Q: What chemical problem does this site pose?

A: A binder must match a surface where acidic and basic side chains lie among hydrophobic ones on strands, beside a helical stretch rich in hydroxyl groups. The target is the catalytic domain of L,D-transpeptidase 2 from Mycobacterium tuberculosis.

Q: The target sequence is: VIATADDNTKILTVRVNGEVVKSMPTSMGKDSTPTANGIYIVGSRYKHIIMDSSTYGVPVNSPNGYRTDVDWATQISYSGVFVHSAPWSVGAQGHTNTSHGCLNVSPSNAQWFYDHVKRGDIVEVV

The starting antibody Fv is: VH: QVQLVQSGAEVKKPGASVKVSCKASGYTFTDYYIHWVRQAPGQGLEWMGYINPKYGITKYNEKFKGKATMTSDTSASTAYMELSSLRSDDTAVYYCARQESLFTELLDYWGQGTTVTVSS VL: DIVMTQSPSTLSASVGDRVTITCKASQSIRYILAWYQQKPGKAPKLLISDADDLESGVPSRFSGSGSGTEFTLTISSLQPDDFATYFCQQRRSPPYTFGQGTKLEIK

This is the structural model for those sequences.
């Protein structure tokens, strides 16, 4: 399984043996915290996680701090880049990048990704 | 093998302070938060706060702000909790515990506990 | 603060019994709840994450359920090693409060 997140189209496309099986609007890292281009490898998958800015050295109670529980999270980097459910950004998905580096998708698409993409599968950001 | 070893029992008088240590081994110390949890005699567990050792960032239960100070020494792989202005109701067992991952706030490995007794 | 209330405070049971411990939250914590076991003189041990996810190495006779404000821990066939105190903990919102504990005693 190979997924491609295209920063020009804002679409995350999943292929199995070269054939497209799913396309989903995505919103990636904003200009100040971009999602780096390159090859990512799927690691752990979680029904639920806490995304906490203190993991990156930003206190939760500071102006840029955050603590958000998210569902259907698929880890794609050791440094904590995830494909996850982001109901708050559905309007931006497919259009603009708004995250701190993660690949935001709709709740149903995040669950689909969680269900069908396994450890060792490839995610490429272009 | 992951292990958290705490400093030994302390007996203190009211008004004193105490610093409890929690030495970690068997993993990369800066990759995991350390939480502190207390248990007064015959009572349940109370979450006190955590420290992210990589950045020194802390979060305190409001009940313990001003009472507890959490620090770490990354070169020694050791977390510390200092309790100031001790009172008799600070008598408890104090545990350190490792957060399972950066993404879950589950406490998978615990120290053996440090008994702090505050008496005249 | 989210208050976690466990019941019963003490439960007497025999080996082989099915026992159920409940935990209620003062507001919704969705499923962001953990269960811990503590034996006398020992540190707590994580049993269950996210209300129903059994931790590795924990016997399958333990199970968890619930969401929102009501949660249960069930031991399907009690073993001698299971006599301990059990705590729930919510992790939705700091402070990450524990229940008061349920002491499971031999009858």
């Amino acid at each position: 399984v190979i997924a491609t997140a295209d920063d020009n189209t804002k679409i995350l496309t999943v292929r199995v043996n070269g054939e497209v099986v799913k396309s989903m609007p995505t919103s990636m890292g904003k200009d100040s915290t971009p999602t780096a281009n390159g090859i990512y490898i799927v690691g752990s998958r979680y029904k639920h996680i806490i995304m906490d800015s203190s993991t990156y050295g930003v206190p939760v109670n500071s102006p840029n701090g955050y603590r958000t529980d998210v569902d259907w999270a698929t880890q794609i980097s050791y440094s904590g880049v995830f494909v996850h459910s982001a109901p708050w950004s559905v309007g931006a998905q497919g259009h603009t990048n708004t995250s701190h580096g993660c690949l935001n998708v709709s709740p149903s698409n995040a669950q689909w990704f969680y269900d069908h993409v396994k450890r060792g599968d490839i995610v490429e950001v272009v | 093998q992951v292990q958290l070893v705490q400093s030994g029992a302390e007996v203190k008088k009211p008004g004193a302070s105490v610093k409890v240590s929690c030495k970690a081994s068997g993993y990369t110390f800066t990759d995991y938060y350390i939480h502190w949890v207390r248990q007064a005699p015959g009572q349940g567990l109370e979450w006190m706060g955590y420290i992210n050792p990589k950045y020194g960032i802390t979060k305190y239960n409001e009940k313990f702000k001003g009472k507890a100070t959490m620090t770490s020494d990354t070169s020694a792989s050791t977390a510390y909790m200092e309790l100031s202005s001790l009172r008799s109701d600070d008598t408890a067992v104090y545990y350190c515990a490792r957060q399972e991952s950066l993404f879950t706030e589950l406490l998978d490995y615990w120290g053996q506990g440090t008994t702090v007794t505050v008496s005249s | 603060d989210i208050v976690m209330t466990q019941s019963p405070s003490t439960l007497s049971a025999s080996v082989g019994d099915r026992v159920t411990i409940t935990c209620k939250a003062s507001q919704s914590i969705r499923y962001i709840l953990a269960w811990y076991q503590q034996k006398p003189g020992k540190a707590p041990k994580l049993l269950i994450s996210d209300a129903d996810d059994l931790e590795s190495g924990v016997p399958s006779r333990f199970s968890g359920s619930g969401s929102g404000t009501e949660f249960t821990l069930t031991i399907s066939s009690l073993q001698p090693d299971d006599f301990a105190t059990y705590f729930c903990q919510q992790r939705r919102s700091p402070p990450y409060t524990f229940g008061q504990g349920t002491k499971l005693e031999i009858k």

How should I read the comparisons?

A: Every structure, gain, loss and unchanged result here is a computed estimate, not a measurement. H: and L: mark the antibody's heavy and light chains, and unprefixed residues belong to the target. Numbering runs sequentially along each chain.

Q: What does glutamine in place of H:Tyr33 do?

A: Predicted affinity is about unchanged, so the starting design stays. The tyrosine hydrogen-bonds to Ser54 and the Thr55 backbone. Glutamine cannot be placed reliably, leaving the tolerance unexplained.

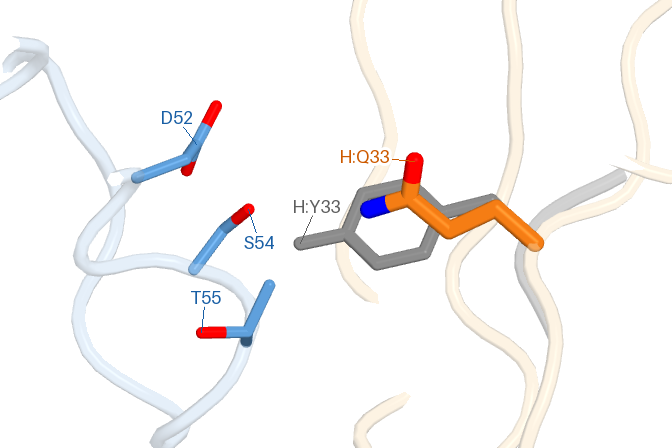
Glutamine (orange) in place of H:Tyr33 (gray), with target residues Asp52, Ser54 and Thr55 (blue). Only one of the repeated predictions is pictured each time, with dashes for its possible hydrogen bonds; the description keeps to bonds found in a majority of the models.

Q: And glycine in place of L:Tyr31?

A: The swap is computed to be unfavorable. Tyrosine rests against His48 and hydrogen-bonds to Asp71 and the Lys47 backbone. The new geometry is uncertain, but glycine has no side chain to do that work.

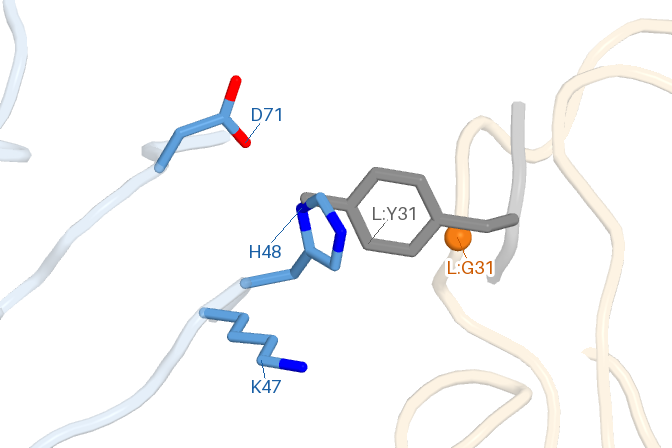
Glycine in place of L:Tyr31, with Lys47, His48 and Asp71.

Q: What about serine in place of H:Asn52, with glutamate in place of L:Asp53?

A: Predicted affinity decreases. The asparagine hydrogen-bonds to the Ser54 backbone, while the aspartate only grazes Lys47. Neither replacement has a dependable modelled position, and either could be responsible.

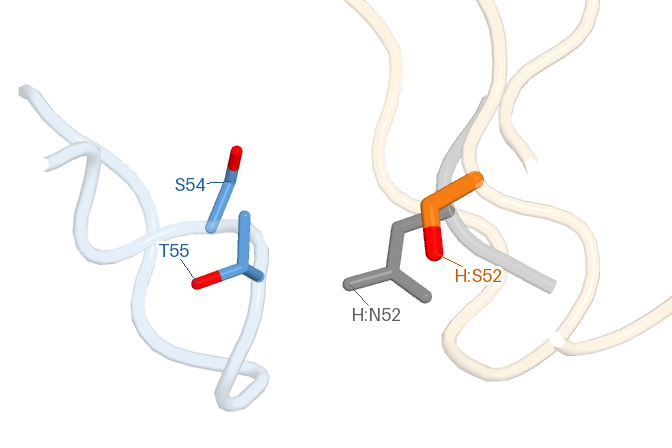
Serine in place of H:Asn52, with Ser54 and Thr55.

Q: Valine in place of H:Ile57, with asparagine in place of L:Ile32?

A: This design comes out behind in the prediction. H:Ile57 lies against Ser54, Gly57, Val58 and Pro59, and L:Ile32 against His48. Reduced nonpolar contact may matter, but the new structure is too uncertain to tell.

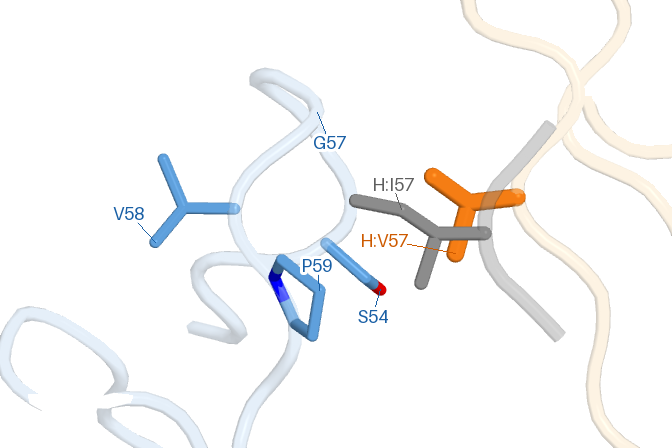
Valine in place of H:Ile57, with Ser54, Gly57, Val58 and Pro59.

Q: How does leucine in place of L:Pro94 fare?

A: It brings a large predicted gain and becomes the best design so far. Both side chains contact Arg67. Elsewhere, H:Tyr50 replaces H:Tyr33 as a hydrogen-bond partner of Ser54, H:Phe103 reaches Tyr46, and L:Tyr31 loses its bond to Lys47. Leucine may fit better against arginine's hydrocarbon stretch, or removing proline may let the loop settle differently.

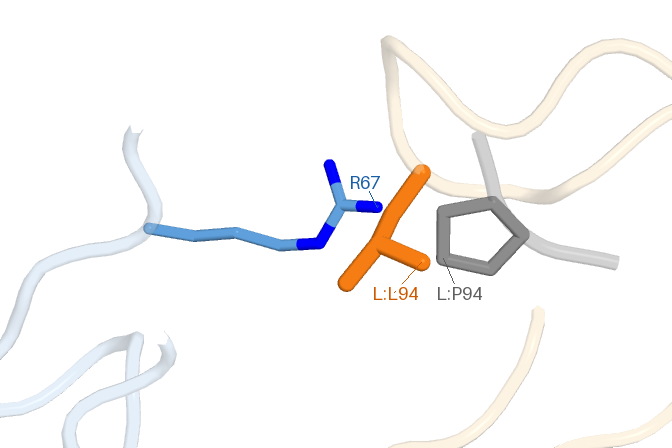
Leucine in place of L:Pro94, with Arg67.

Q: On that design, what does serine in place of H:Tyr33 do?

A: Predicted affinity decreases sharply. Here tyrosine presses against Ser54 and Thr55 and hydrogen-bonds to the latter's backbone and side chain. Serine, probably too short, keeps no lasting contact. H:Asn52 and H:Leu102 also lose their contacts with this helix, and new ones elsewhere apparently cannot compensate.

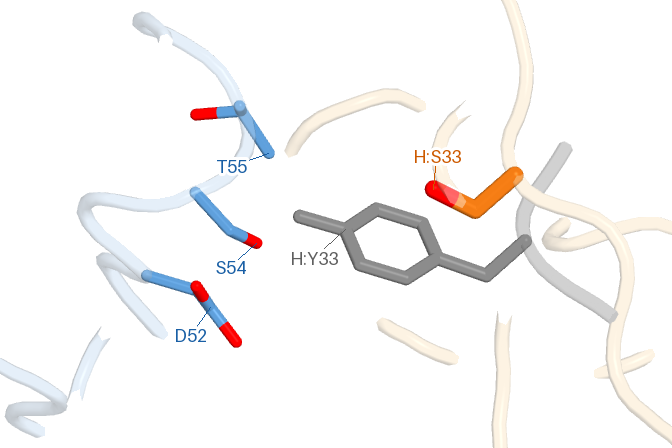
Serine in place of H:Tyr33, with Asp52, Ser54 and Thr55.

Q: Glutamine in place of H:Tyr33, now with isoleucine in place of H:Glu105?

A: The pair is computed to be strongly unfavorable. It removes the tyrosine from the helix, along with a glutamate that touches Ile50 and forms a salt bridge with Arg67. The resulting arrangement is unclear, and neither swap can be blamed alone.

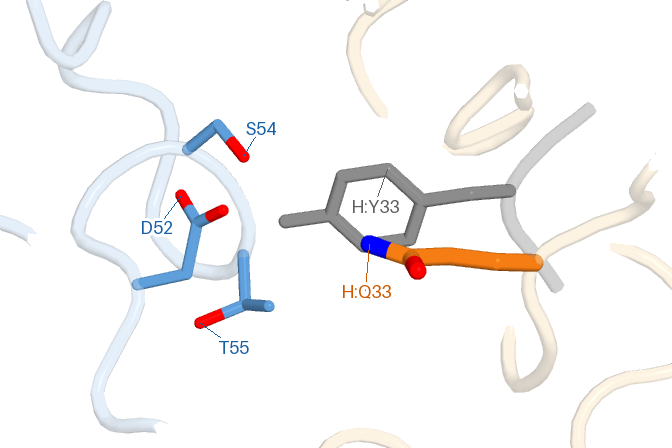
Glutamine in place of H:Tyr33, with Asp52, Ser54 and Thr55.

Q: And asparagine in place of H:Tyr33, by itself?

A: That is a large predicted loss. Asparagine only brushes Thr55, and H:Asn52 loses its bond to the Ser54 backbone. In this setting, a small amide seems unable to stand in for the ring and hydroxyl.

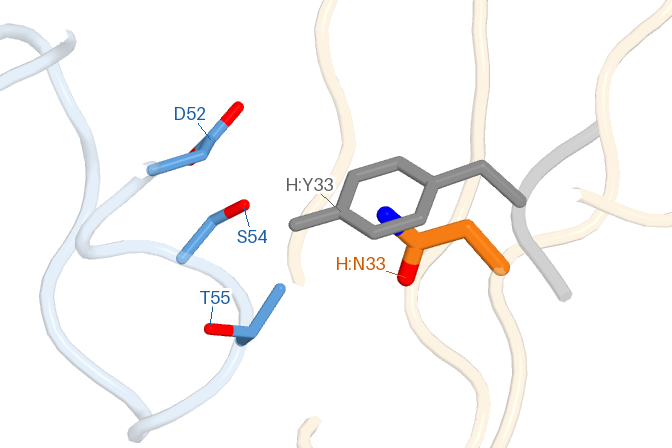
Asparagine in place of H:Tyr33, with Asp52, Ser54 and Thr55.

Q: What about tryptophan in place of H:Leu102, with lysine in place of L:Ile32?

A: Predicted affinity decreases. Tryptophan keeps the Thr55 contact, while lysine stays against His48 and Asp69 and adds salt bridges to Asp69 and Asp71. However, H:Tyr33 stops packing against the helix. That, or the cost of stripping water from lysine, may outweigh the new charge pairs.

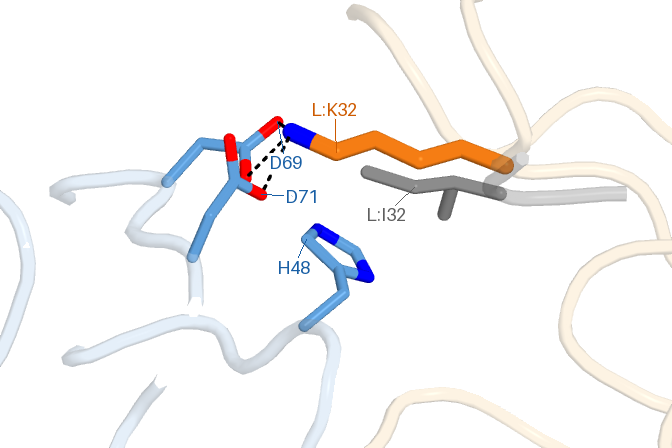
Lysine in place of L:Ile32, with His48, Asp69 and Asp71, the old binder overlaid on the new pose.

Q: Proline in place of H:Glu105, with leucine in place of L:Ile32?

A: The design comes out level in the prediction and is not kept. Leucine preserves the His48 and Asp69 contacts. Proline still meets Ile50, giving up both the attraction to Arg67 and the likely repulsion from Asp52, which may roughly cancel.

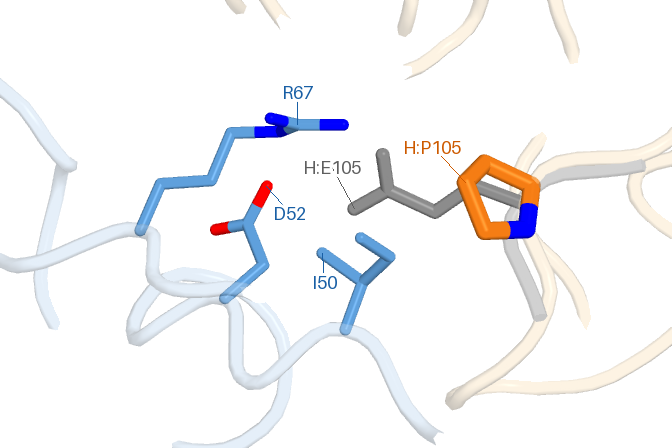
Proline in place of H:Glu105, with Ile50, Asp52 and Arg67.

Q: How about glutamine in place of H:Ile57, with asparagine in place of L:Leu94?

A: It comes out far behind in the prediction. Polar amides replace hydrocarbon against Arg67 and the loop from Gly57 to Pro59. Poorer packing is plausible, though no trustworthy structure shows it.

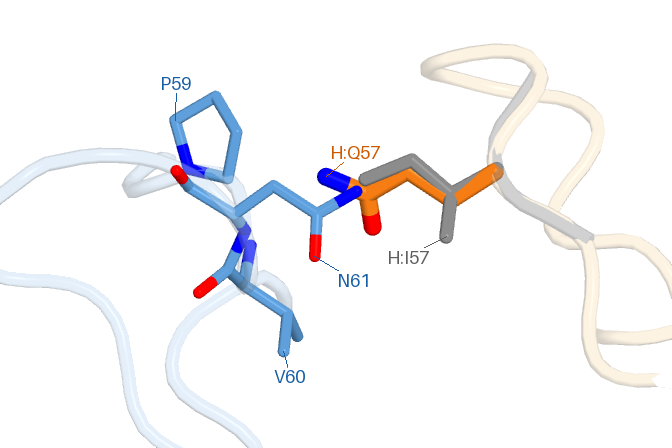
Glutamine in place of H:Ile57, with Pro59, Val60 and Asn61, the old binder overlaid on the new pose.

Q: What does histidine in place of L:Arg92 do?

A: It gives a predicted loss. The binder's backbone still hydrogen-bonds to Arg67, but the salt bridge to Asp69 disappears, as does the packing of H:Tyr33. Shorter and mostly uncharged, histidine is probably a poorer partner for aspartate.

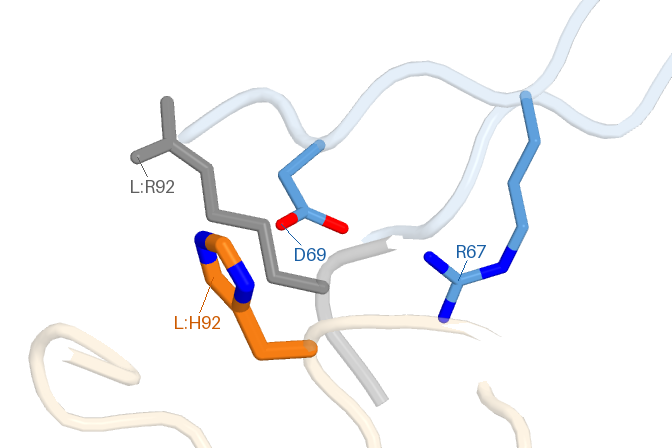
Histidine in place of L:Arg92, with Arg67 and Asp69.

Q: Glutamine in place of H:Lys59, with aspartate in place of L:Tyr96?

A: Predicted affinity increases, and both swaps join the best design so far. Lysine's hydrogen bond to Asn61 gives way to faint contact with Val60 and Asn61. The tyrosine only skims Arg67, and aspartate has no consistent partner. These contacts do not explain the gain.

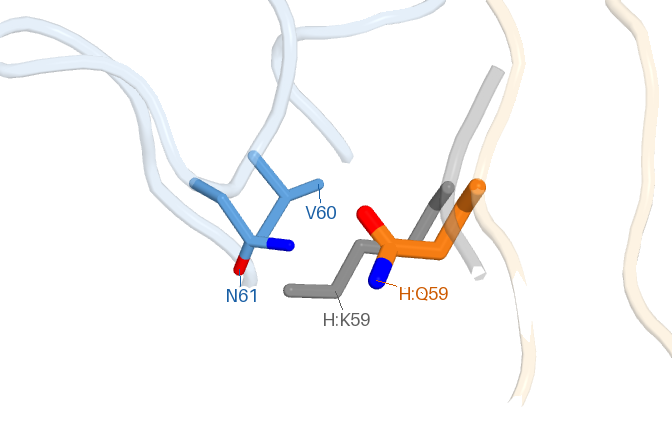
Glutamine in place of H:Lys59, with Val60 and Asn61.

Q: From there, asparagine in place of H:Tyr33, with methionine in place of H:Glu105?

A: The pair is computed to be about neutral and is not carried forward. Asparagine loses tyrosine's hold on the helix. Methionine trades the Arg67 salt bridge for contact with Ile50, while L:Asp96 now pairs with Arg67. Those new contacts may offset the missing tyrosine.

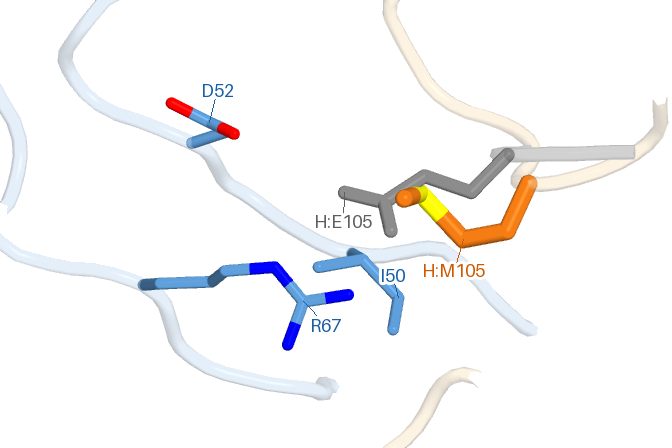
Methionine in place of H:Glu105, with Ile50, Asp52 and Arg67.

Q: What about leucine in place of H:Tyr55, with aspartate in place of L:Arg30?

A: Predicted affinity decreases greatly. The tyrosine lies against Tyr56 and Gly57, and the arginine forms salt bridges with Asp69 and Asp71. Aspartate would likely repel those acids, but the new placement is unresolved and the lost ring may also count.

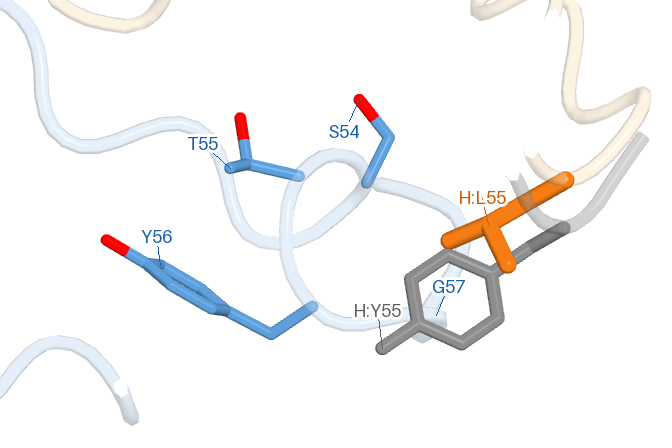
Leucine in place of H:Tyr55, with Ser54, Thr55, Tyr56 and Gly57.

Q: Glutamine in place of H:Ile57, with asparagine in place of L:Arg30?

A: The result is a large predicted loss. The design gives up hydrocarbon against Ser54, Gly57 and Pro59, plus the charge facing Asp69 and Asp71. Either could matter, and where the amides sit is uncertain.

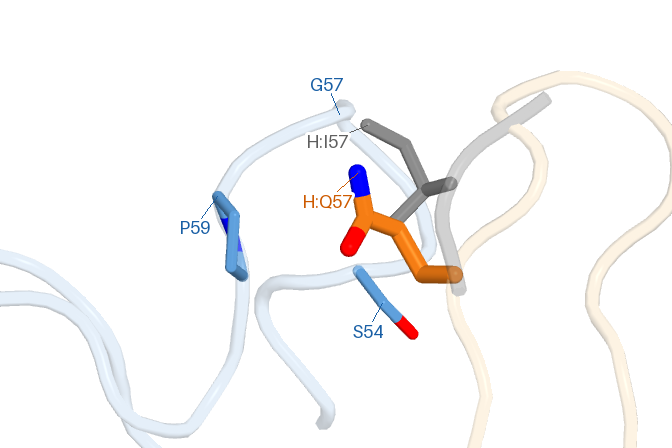
Glutamine in place of H:Ile57, with Ser54, Gly57 and Pro59.

Q: And valine in place of H:Ile57, with proline in place of H:Glu105?

A: This comes out slightly ahead in the prediction, and both swaps are kept. Valine retains the contacts with Ser54, Gly57 and Pro59. Proline exchanges the Arg67 salt bridge for packing against Ile50, and H:Tyr33 settles back against Thr55. A closer nonpolar fit may help, but neither swap earns the credit alone.

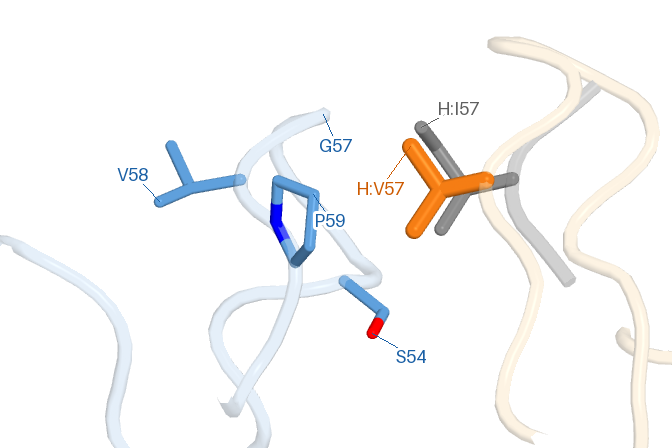
Valine in place of H:Ile57, with Ser54, Gly57, Val58 and Pro59.

Q: Which design is best overall?

A: The one carrying H:Val57, H:Gln59, H:Pro105, L:Leu94 and L:Asp96. It comes out far ahead of the start in the prediction, with moderate confidence in its modelled interface.

Its sequence is: VH: QVQLVQSGAEVKKPGASVKVSCKASGYTFTDYYIHWVRQAPGQGLEWMGYINPKYGVTQYNEKFKGKATMTSDTSASTAYMELSSLRSDDTAVYYCARQESLFTPLLDYWGQGTTVTVSS VL: DIVMTQSPSTLSASVGDRVTITCKASQSIRYILAWYQQKPGKAPKLLISDADDLESGVPSRFSGSGSGTEFTLTISSLQPDDFATYFCQQRRSLPDTFGQGTKLEIK

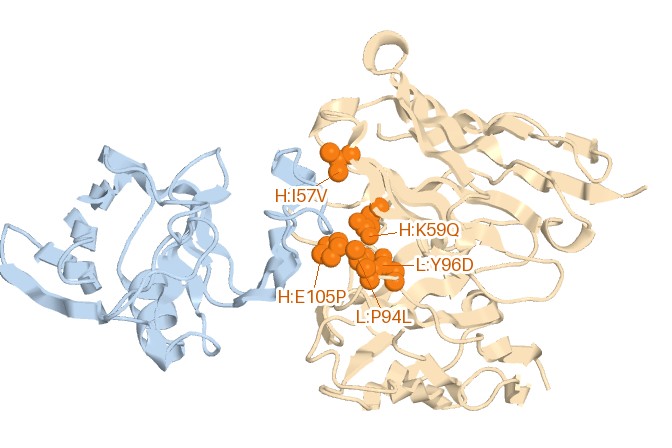
The whole complex, with the target pale blue, the binder pale orange and side chains that differ from the start as orange spheres.

Q: What does this target want from a binder?

A: The predictions favor tyrosines along the helix, where H:Tyr33, H:Tyr50 and H:Tyr55 supply packing or hydrogen bonds beside the amide of H:Asn52. On the strands, H:Phe103 meets Tyr46, Ile49 and Phe82 and pairs its backbone with that of Ile50, while L:Tyr31 engages His48 and Asp71. They also favor positive charge from L:Arg30 and L:Arg92 at the acidic patch of Asp69 and Asp71, a branched hydrocarbon such as H:Val57 beside Pro59, and L:Leu94 against Arg67, the clearest single predicted gain. Beside Ile50, uncharged H:Pro105 can replace a salt-bridging glutamate.

They argue against removing the ring of L:Tyr31 or the charge of L:Arg92. Shrinking H:Tyr33 is risky, though tolerated in some settings. Paired swaps also caution against losing L:Arg30 or putting polar side chains in place of H:Val57, L:Ile32 or L:Leu94. Extra salt bridges do not guarantee higher predicted affinity.